# Changing a minibinder against a DUF2064 protein

The target is a DUF2064 domain-containing protein from Oceanospirillaceae.

Target sequence: MSQQTTLVIFCKRPLHGQGKQRIAATLGKDAAYQVACALLNCALEDSRSWPGPVVLSPGSESDREWAEDLLLMQYQVVPQCEGNLGHKLNYVDQLLRQQGASRLLFIGTDAPEHTERCYVEFDQLLQEHDIVLSPANDGGVTAMGGRQPWPALEGLPWSTPALGEQLGQACEASGFQVAFSSAGYDVDTEADLHRLLNSLAHDLRPARQQLLQLLKVLLDRKETG

Starting binder sequence: SEEDEAFTYLHGDPEGLAALRFLRKLMKELERMGMSEEDVREVIVRVAIRLAEELKEAKRRRR

This is the structural model for those sequences.
């Protein structure tokens, strides 16, 4: 395998009133929007450190130009199709492999705790295994690596705590060697934001520092009266 | 890094996002003129760093 692994970032264009609903429910729509923007910025920061090709995959074709304007390095924009997350993943996976990609590492924007060490681990495991999955705190996954086409993913229980286990089983049933990397942590609720205050406290990466400063302001609710 | 600081700033700022649209156009023009991908990237990063600095300075002057 002479090609470098391609990093594929699944993202949604942050729009006020859309996304991060559990954060919006407790901190308001403005805070949820600011958090979504800061989380995207963290994923874009990771893409600048990535040694191989980068693909940015916005949620729909209508956001192609928005994604193309997020210029950081040489990268490709491949918008997602319609369907659940499994169908979207299969679509992008197949398209990139048809273009010649061999190893693909998929991430979203919800796991800002990923470090460079995590990315090195994901890539190293993917050189020795067909599939690499990073288990998430909520039963899902924070990263999905494959050096073979994914099996059909549409029928899996996306957005449930059973997802990660069933995804691993589906890959094994297809004859793939599966490795589980170190666990990750997806950000979904206000409680997850409180956790980030501690986990990012010594993180010197600029986007992580901006996220941390935003959280300090948002979570200091006692002084907003 | 200086690059990371600059892009982090531009992504988090409305005027910075507008500046990124112009940087994409500049990148396309340089590619059309035959510059290598490596040279185009180097130019774009240097311009991004300078734009972030200038936008920060312009905001300080308005305070």
């Amino acid at each position: 395998m002479s090609q470098q692994t391609t990093l594929v970032i699944f993202c949604k264009r942050p729009l006020h009133g859309q996304g991060k609903q559990r954060i919006a429910a407790t901190l308001g729509k403005d805070a949820a929007y600011q958090v979504a923007c800061a989380l995207l910025n963290c994923a874009l920061e990771d893409s600048r450190s990535w040694p191989g090709p980068v693909v940015l995959s916005p949620g729909s074709e209508s956001d192609r130009e928005w994604a193309e304007d997020l210029l950081l390095m040489q990268y490709q924009v491949v918008p997602q199709c319609e369907g659940n997350l499994g169908h979207k993943l299969n679509y992008v996976d197949q398209l990139l492999r048809q273009q010649g990609a061999s190893r693909l590492l998929f991430i979203g924007t919800d796991a800002p705790e990923h470090t460079e060490r995590c990315y090195v681990e994901f890539d190293q495991l993917l050189q020795e295994h067909d599939i690499v999955l990073s288990p998430a705190n909520d039963g899902g996954v924070t990263a999905m690596g494959g050096r073979q086409p994914w099996p059909a993913l549409e029928g899996l229980p996306w957005s449930t705590p059973a997802l990660g286990e069933q995804l691993g089983q589906a890959c094994e049933a297809s004859g793939f060697q599966v490795a589980f990397s170190s666990a990750g942590y997806d950000v979904d609720t206000e409680a997850d934001l409180h956790r980030l205050l501690n986990s990012l406290a010594h993180d010197l990466r600029p986007a992580r520092q901006q996220l941390l400063q935003l959280l300090k302001v948002l979570l200091d609710r006692k002084e907003t009266g | 890094s200086e690059e990371d600081e600059a892009f982090t700033y531009l992504h988090g700022d409305p005027e910075g996002l507008a500046a990124l649209r112009f940087l994409r156009k500049l990148m396309k023009e340089l590619e059309r003129m035959g510059m290598s991908e490596e040279d185009v990237r180097e130019v774009i990063v240097r311009v991004a760093i300078r734009l972030a600095e200038e936008l920060k300075e312009a905001k300080r002057r308005r305070r």

Every structure and binding outcome here is a computer prediction, not a measurement.

## Leu20Lys and Glu37Trp

Is binding preserved, improved or reduced by this pair? Greatly reduced, in the prediction. In the starting design, the first incumbent, binder Leu20 (helix 2) grazes target Asp69 and Leu71, while Glu37 (helix 3) rests on target Gln74. The new design has no reliable placement, and neither change can be blamed individually.

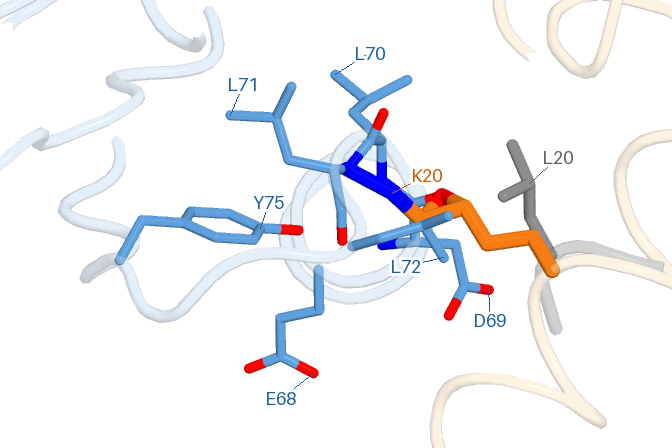
Leu20Lys near target Asp69 and Leu71, with the old side chain gray, the new one orange and target residues blue. The close-ups each come from a single predicted structure, whose polar contacts are dashed; only those that persist from model to model count as bonds in the text.

## Asp4Asn and Met27Arg

Are these changes deleterious? No, they are predicted to be advantageous, and both carry forward. In helix 1, Asp4's salt bridge to target Arg48 gives way to Asn4 hydrogen bonds with target Glu45 and Arg48. In helix 2, Met27 packs against target Leu71, whereas Arg27 only brushes Leu71, Leu72 and Tyr75. A neutral amide may suit its oppositely charged partners, though the credit cannot be divided.

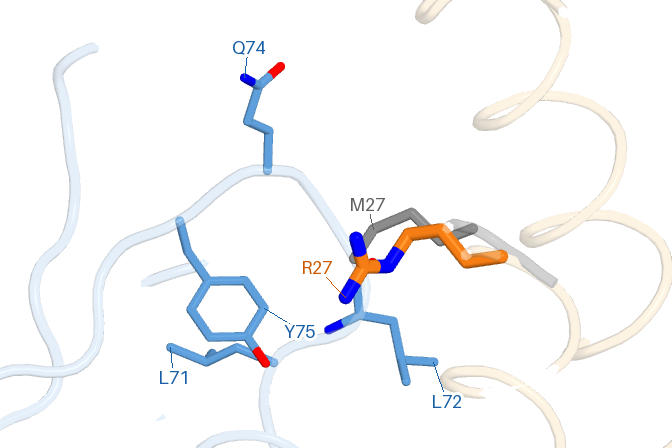
Met27Arg beside target Leu71, Leu72 and Tyr75.

## Leu20Val

Keep, cut or indifferent on Leu20Val? Cut; predicted binding worsens sharply. The binder's leucine only skims target Asp69, while valine packs against target Leu70 and Leu72, so the contacts do not explain the loss. Leucine may support the binder's own helix packing.

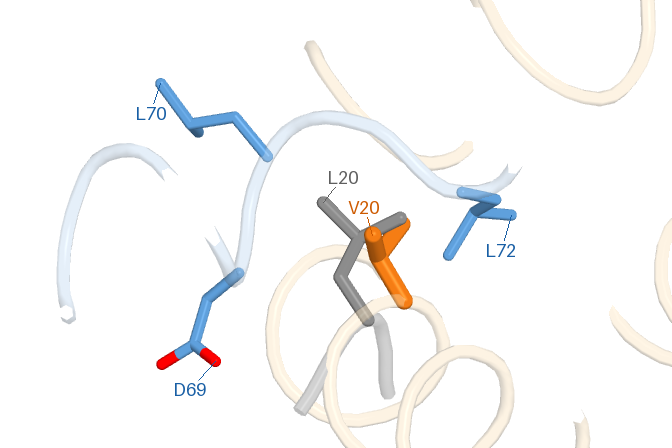
Leu20Val with target Asp69, Leu70 and Leu72.

## Thr8Tyr

Is Thr8Tyr bad news? Yes, modelled binding suffers badly. Thr8, in binder helix 1, makes a backbone hydrogen bond to target Asn41, bonds to Arg48 and sits against Pro206 and Ala207. Tyrosine yields no trustworthy complex, probably because its ring is too large for this space.

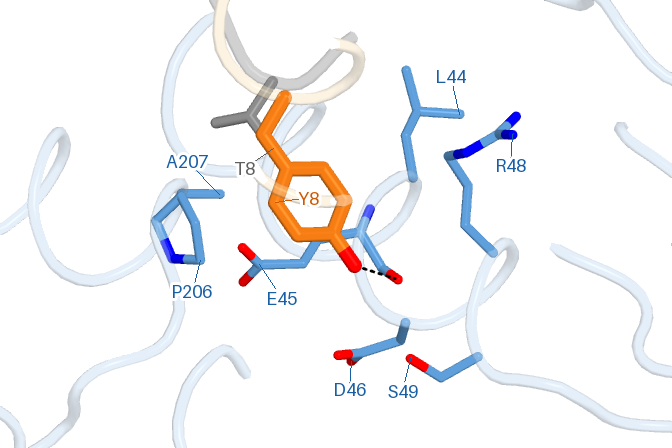
Thr8Tyr near target Arg48, Pro206 and Ala207.

## Leu20Phe

How does Leu20Phe alter recognition of the target? Predicted recognition becomes far worse. Phenylalanine trades a slight touch on target Asp69 for packing on Leu70 and Leu72, but binder Arg24 loses its salt bridge to target Glu68. With smaller and larger replacements both faring poorly, leucine's particular shape seems to matter.

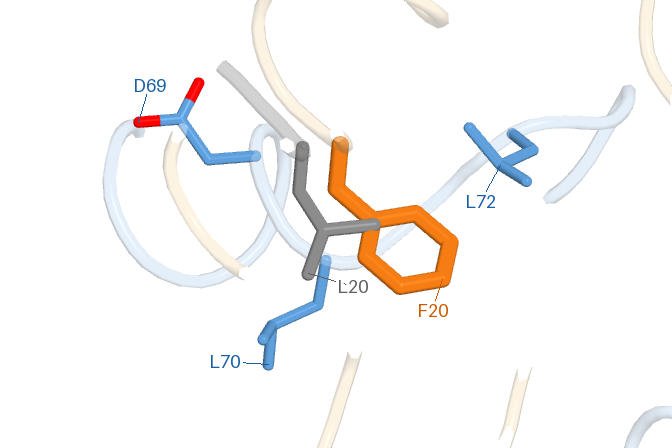
Leu20Phe with target Asp69, Leu70 and Leu72.

## Phe7Met, Tyr9Arg and Arg41Leu

Does this design outperform the incumbent? No, it is predicted to fall far short. In the incumbent's helix 1, Phe7 lies against target Arg48 and Tyr9 grazes target Gln210; in helix 3, Arg41 rests on target Met73. The new design has no dependable pose. Losing the aromatic face against Arg48 is one possible cause among several.

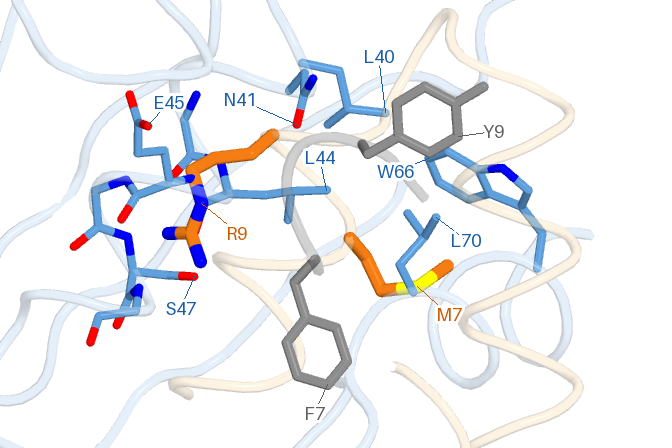
Phe7Met and Tyr9Arg, laid onto the earlier design's pose, near target Asn41, Leu44 and Arg48.

## Arg24Tyr

Does Arg24Tyr preserve, improve or reduce binding? It greatly reduces predicted binding. Arg24, in binder helix 2, packs against target Glu68 and Asp69 and forms salt bridges with both. Tyrosine leaves the placement uncertain, suggesting that this acidic patch needs a positive partner.

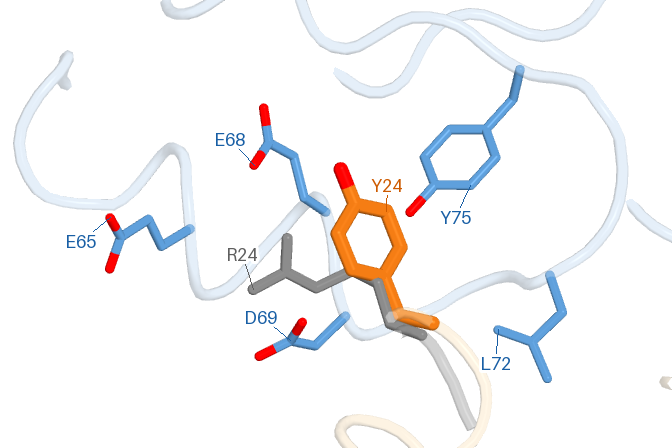
Arg24Tyr facing target Glu65, Glu68 and Asp69.

## Asn4Asp, His11Asn and Arg27Lys

Is this trio deleterious? Yes, computed binding declines. Binder Asp4 regains the salt bridge to target Arg48 but loses the bond to Glu45. His11, in helix 1, packs on target Leu44 and hydrogen-bonds to Arg48 and the Leu70 backbone; Asn11 bonds only to target Asn41. Lys27 settles against target Leu72, and binder Glu5 gains contact with target Pro206. These gains apparently fail to offset the losses.

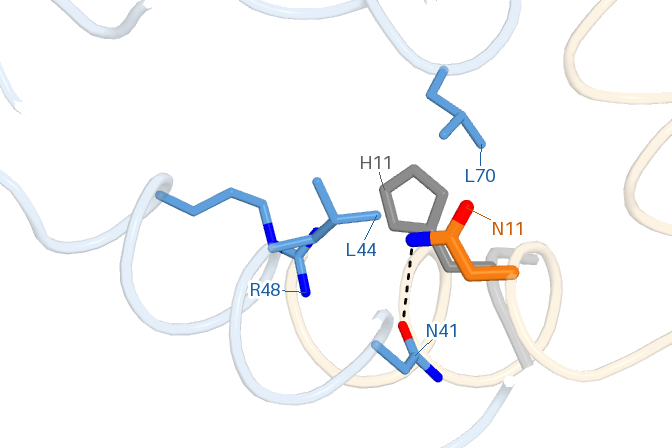
His11Asn among target Asn41, Leu44, Arg48 and Leu70.

## Thr8Val

What is the call on Thr8Val? Keep; predicted binding improves, making this the incumbent. Binder Val8 gives up the hydrogen bond to target Arg48, retains the backbone bond to Asn41 and packs against Gln210 as well as Pro206 and Ala207. Binder Glu5 also reaches Pro206. Swapping a hydroxyl for a methyl preserves size and probably suits the nonpolar proline and alanine.

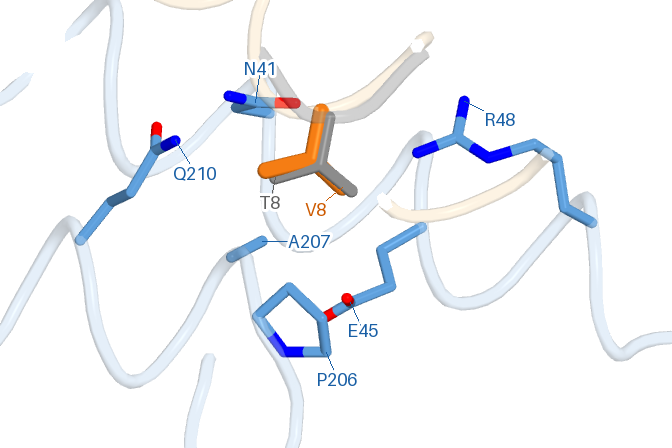
Thr8Val near target Asn41, Pro206, Ala207 and Gln210.

## Leu20Ala and Arg41Asp

Is this pair bad news? Yes, predicted binding drops steeply, with no convincing pose. In the incumbent, Leu20 lightly touches target Asp69, Leu70 and Leu71, and Arg41 leans on target Met73. Both changes shorten side chains and could remove packing, but their effects cannot be separated.

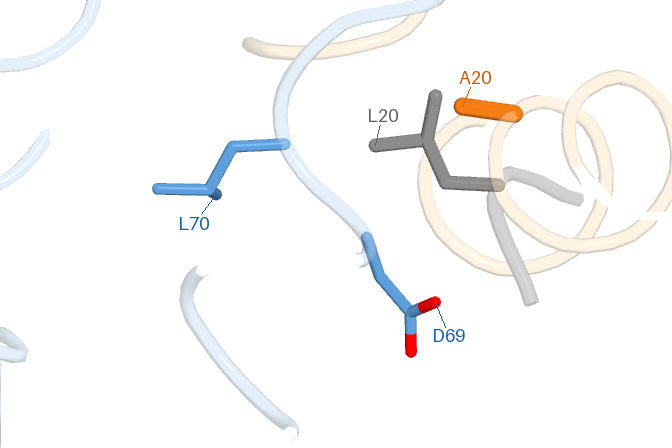
Leu20Ala near target Asp69 and Leu70.

## Val8Thr, Leu20Val and Arg27Leu

How do these changes alter recognition? It worsens greatly in the model. Binder Thr8 adds hydrogen bonds to target Glu45 and Arg48, Val20 packs on target Leu72, and position 27 shifts from target Leu71 to Leu72 and Met73. Binder Arg24 also gains a bond to the target's Glu68 backbone. The contacts do not account for the decline, but Thr8 and Val20 have each already lost a direct comparison.

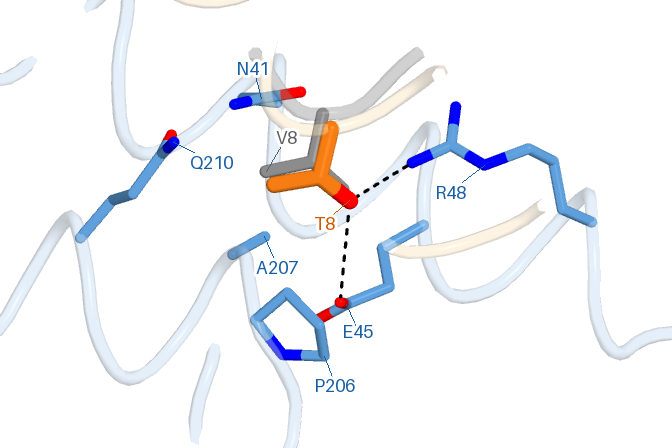
Val8Thr near target Glu45, Arg48 and Pro206.

## Tyr9Ala, Arg21Trp and Arg41Tyr

Does this combination beat the incumbent? No, it is predicted to do far worse and cannot be placed reliably. It removes the binder's light Tyr9 contact with target Gln210 and replaces Arg41, which rests on target Met73. Arg21, in helix 2, forms a salt bridge with target Asp69 despite lying near the target's positive Arg13. Tryptophan cannot supply that bridge, which may contribute.

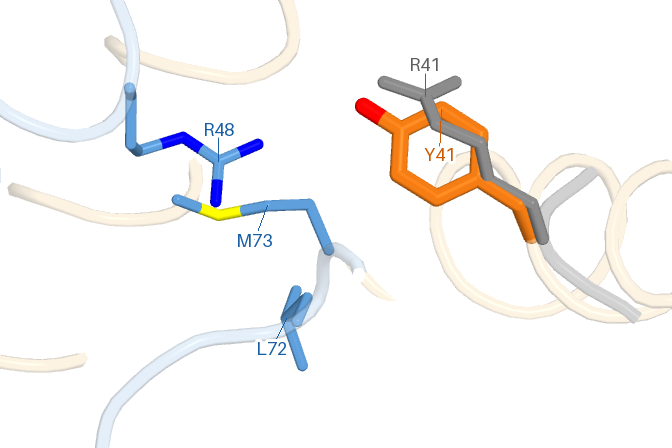
Arg41Tyr with target Arg48, Leu72 and Met73.

## Phe7Tyr, Leu20Val and Arg41Glu

Is binding preserved, improved or reduced here? Sharply reduced, by prediction. Binder Tyr7 stays on target Arg48, adds packing on Leu71 and Leu72, and hydrogen-bonds to the Leu70 and Leu71 backbone. Val20 makes only glancing contact, and Glu41 loses target Met73. Binder Arg24 exchanges its salt bridges to target Glu68 and Asp69 for backbone bonds, plausibly a costly trade. With Val20 present, tyrosine cannot be judged alone.

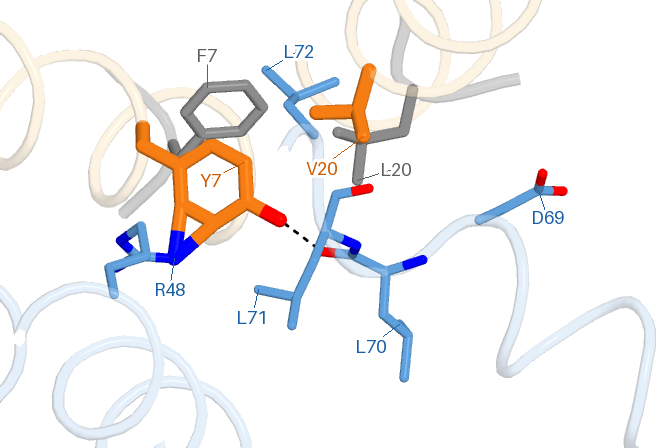
Phe7Tyr and Leu20Val near target Arg48, Leu70, Leu71 and Leu72.

## Asp13Glu, Leu17Met and Ile44Val

Are these three changes deleterious? No, modelled binding improves, and all carry forward. Binder position 13, in a loop, makes no lasting target contact either way. In helix 2, Met17 reaches target Leu70, which Leu17 does not. In helix 3, Val44 preserves isoleucine's packing on target Met73. Binder Arg21 also no longer sits near target Arg13. Added hydrophobic contact and less repulsion may both help, though no change is isolated.

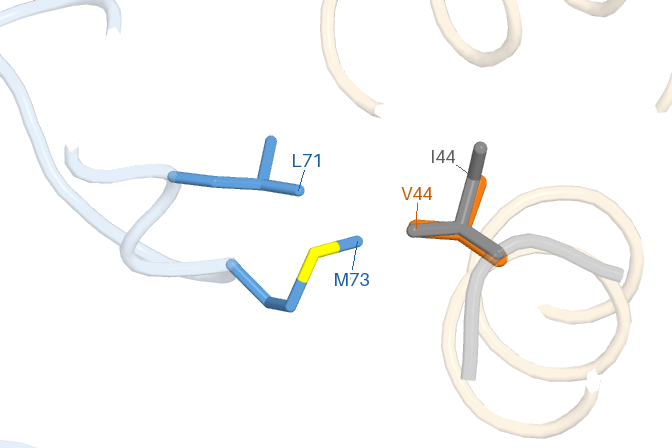
Ile44Val near target Leu71 and Met73.

## Val8Ile and Leu20Asp

Keep, cut or indifferent on this pair? Cut; predicted binding falls heavily and the pose is unresolved. Binder Val8 fits against target Glu45, Pro206 and Ala207, where isoleucine might be crowded. Leu20 grazes target Asp69, Leu70 and Leu71, where aspartate might be repelled by Asp69. Either could be responsible.

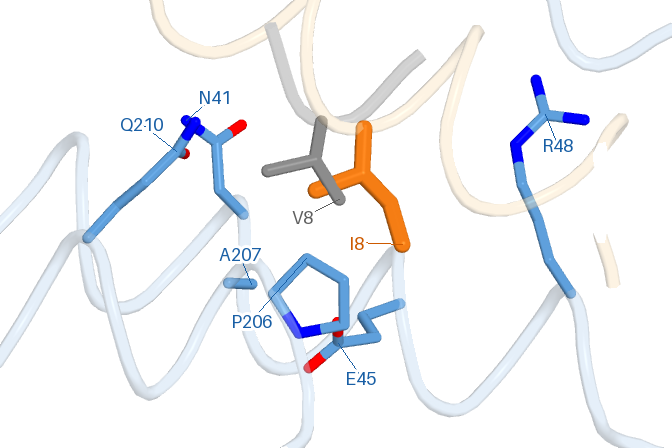
Val8Ile near target Glu45, Pro206 and Ala207.

## What this target wants

The best design carries Asp4Asn, Thr8Val, Asp13Glu, Leu17Met, Met27Arg and Ile44Val. Its interface is modelled confidently, and its predicted binding is far better than the starting design's.

Final binder sequence: SEENEAFVYLHGEPEGMAALRFLRKLRKELERMGMSEEDVREVVVRVAIRLAEELKEAKRRRR

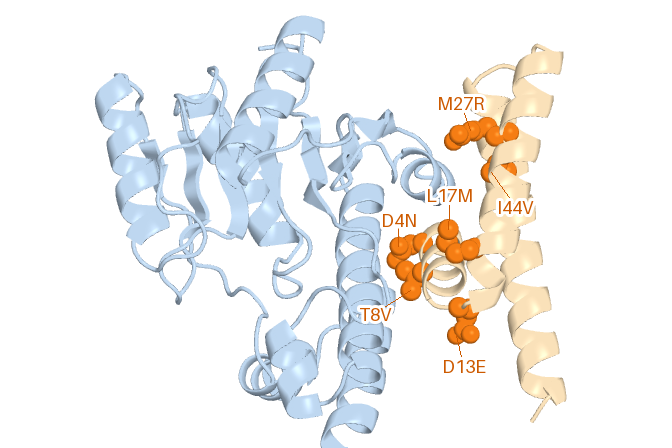
The final complex, with the target pale blue, the binder pale orange and side chains that differ from the start as orange spheres.

In binder helix 1, the predictions favor a compact, nonpolar Val8 against target Pro206 and Ala207. Less directly tested are the amide of Asn4 bonding to target Glu45 and Arg48, the ring of Phe7 on Arg48, and His11 spanning target Leu44 and the Leu70 backbone.

In helix 2, they favor keeping Leu20, despite its slight contact, and a positive Arg24, which finally bridges target Glu65, Glu68 and Asp69. Binder Arg21 rests on Asp69. The target's hydrophobic stretch meets nonpolar groups from helices 2 and 3: binder Met17 on Leu70, Leu23 and Arg27's stalk on Leu71, and Arg41's stalk and Val44 on Met73.

The predictions argue against a bulky ring at binder position 8, replacing Leu20, and losing Arg24's salt bridges. Every design that changes binder Arg41 also fares poorly, though always alongside other changes. Extra contacts alone are no sign of a better design.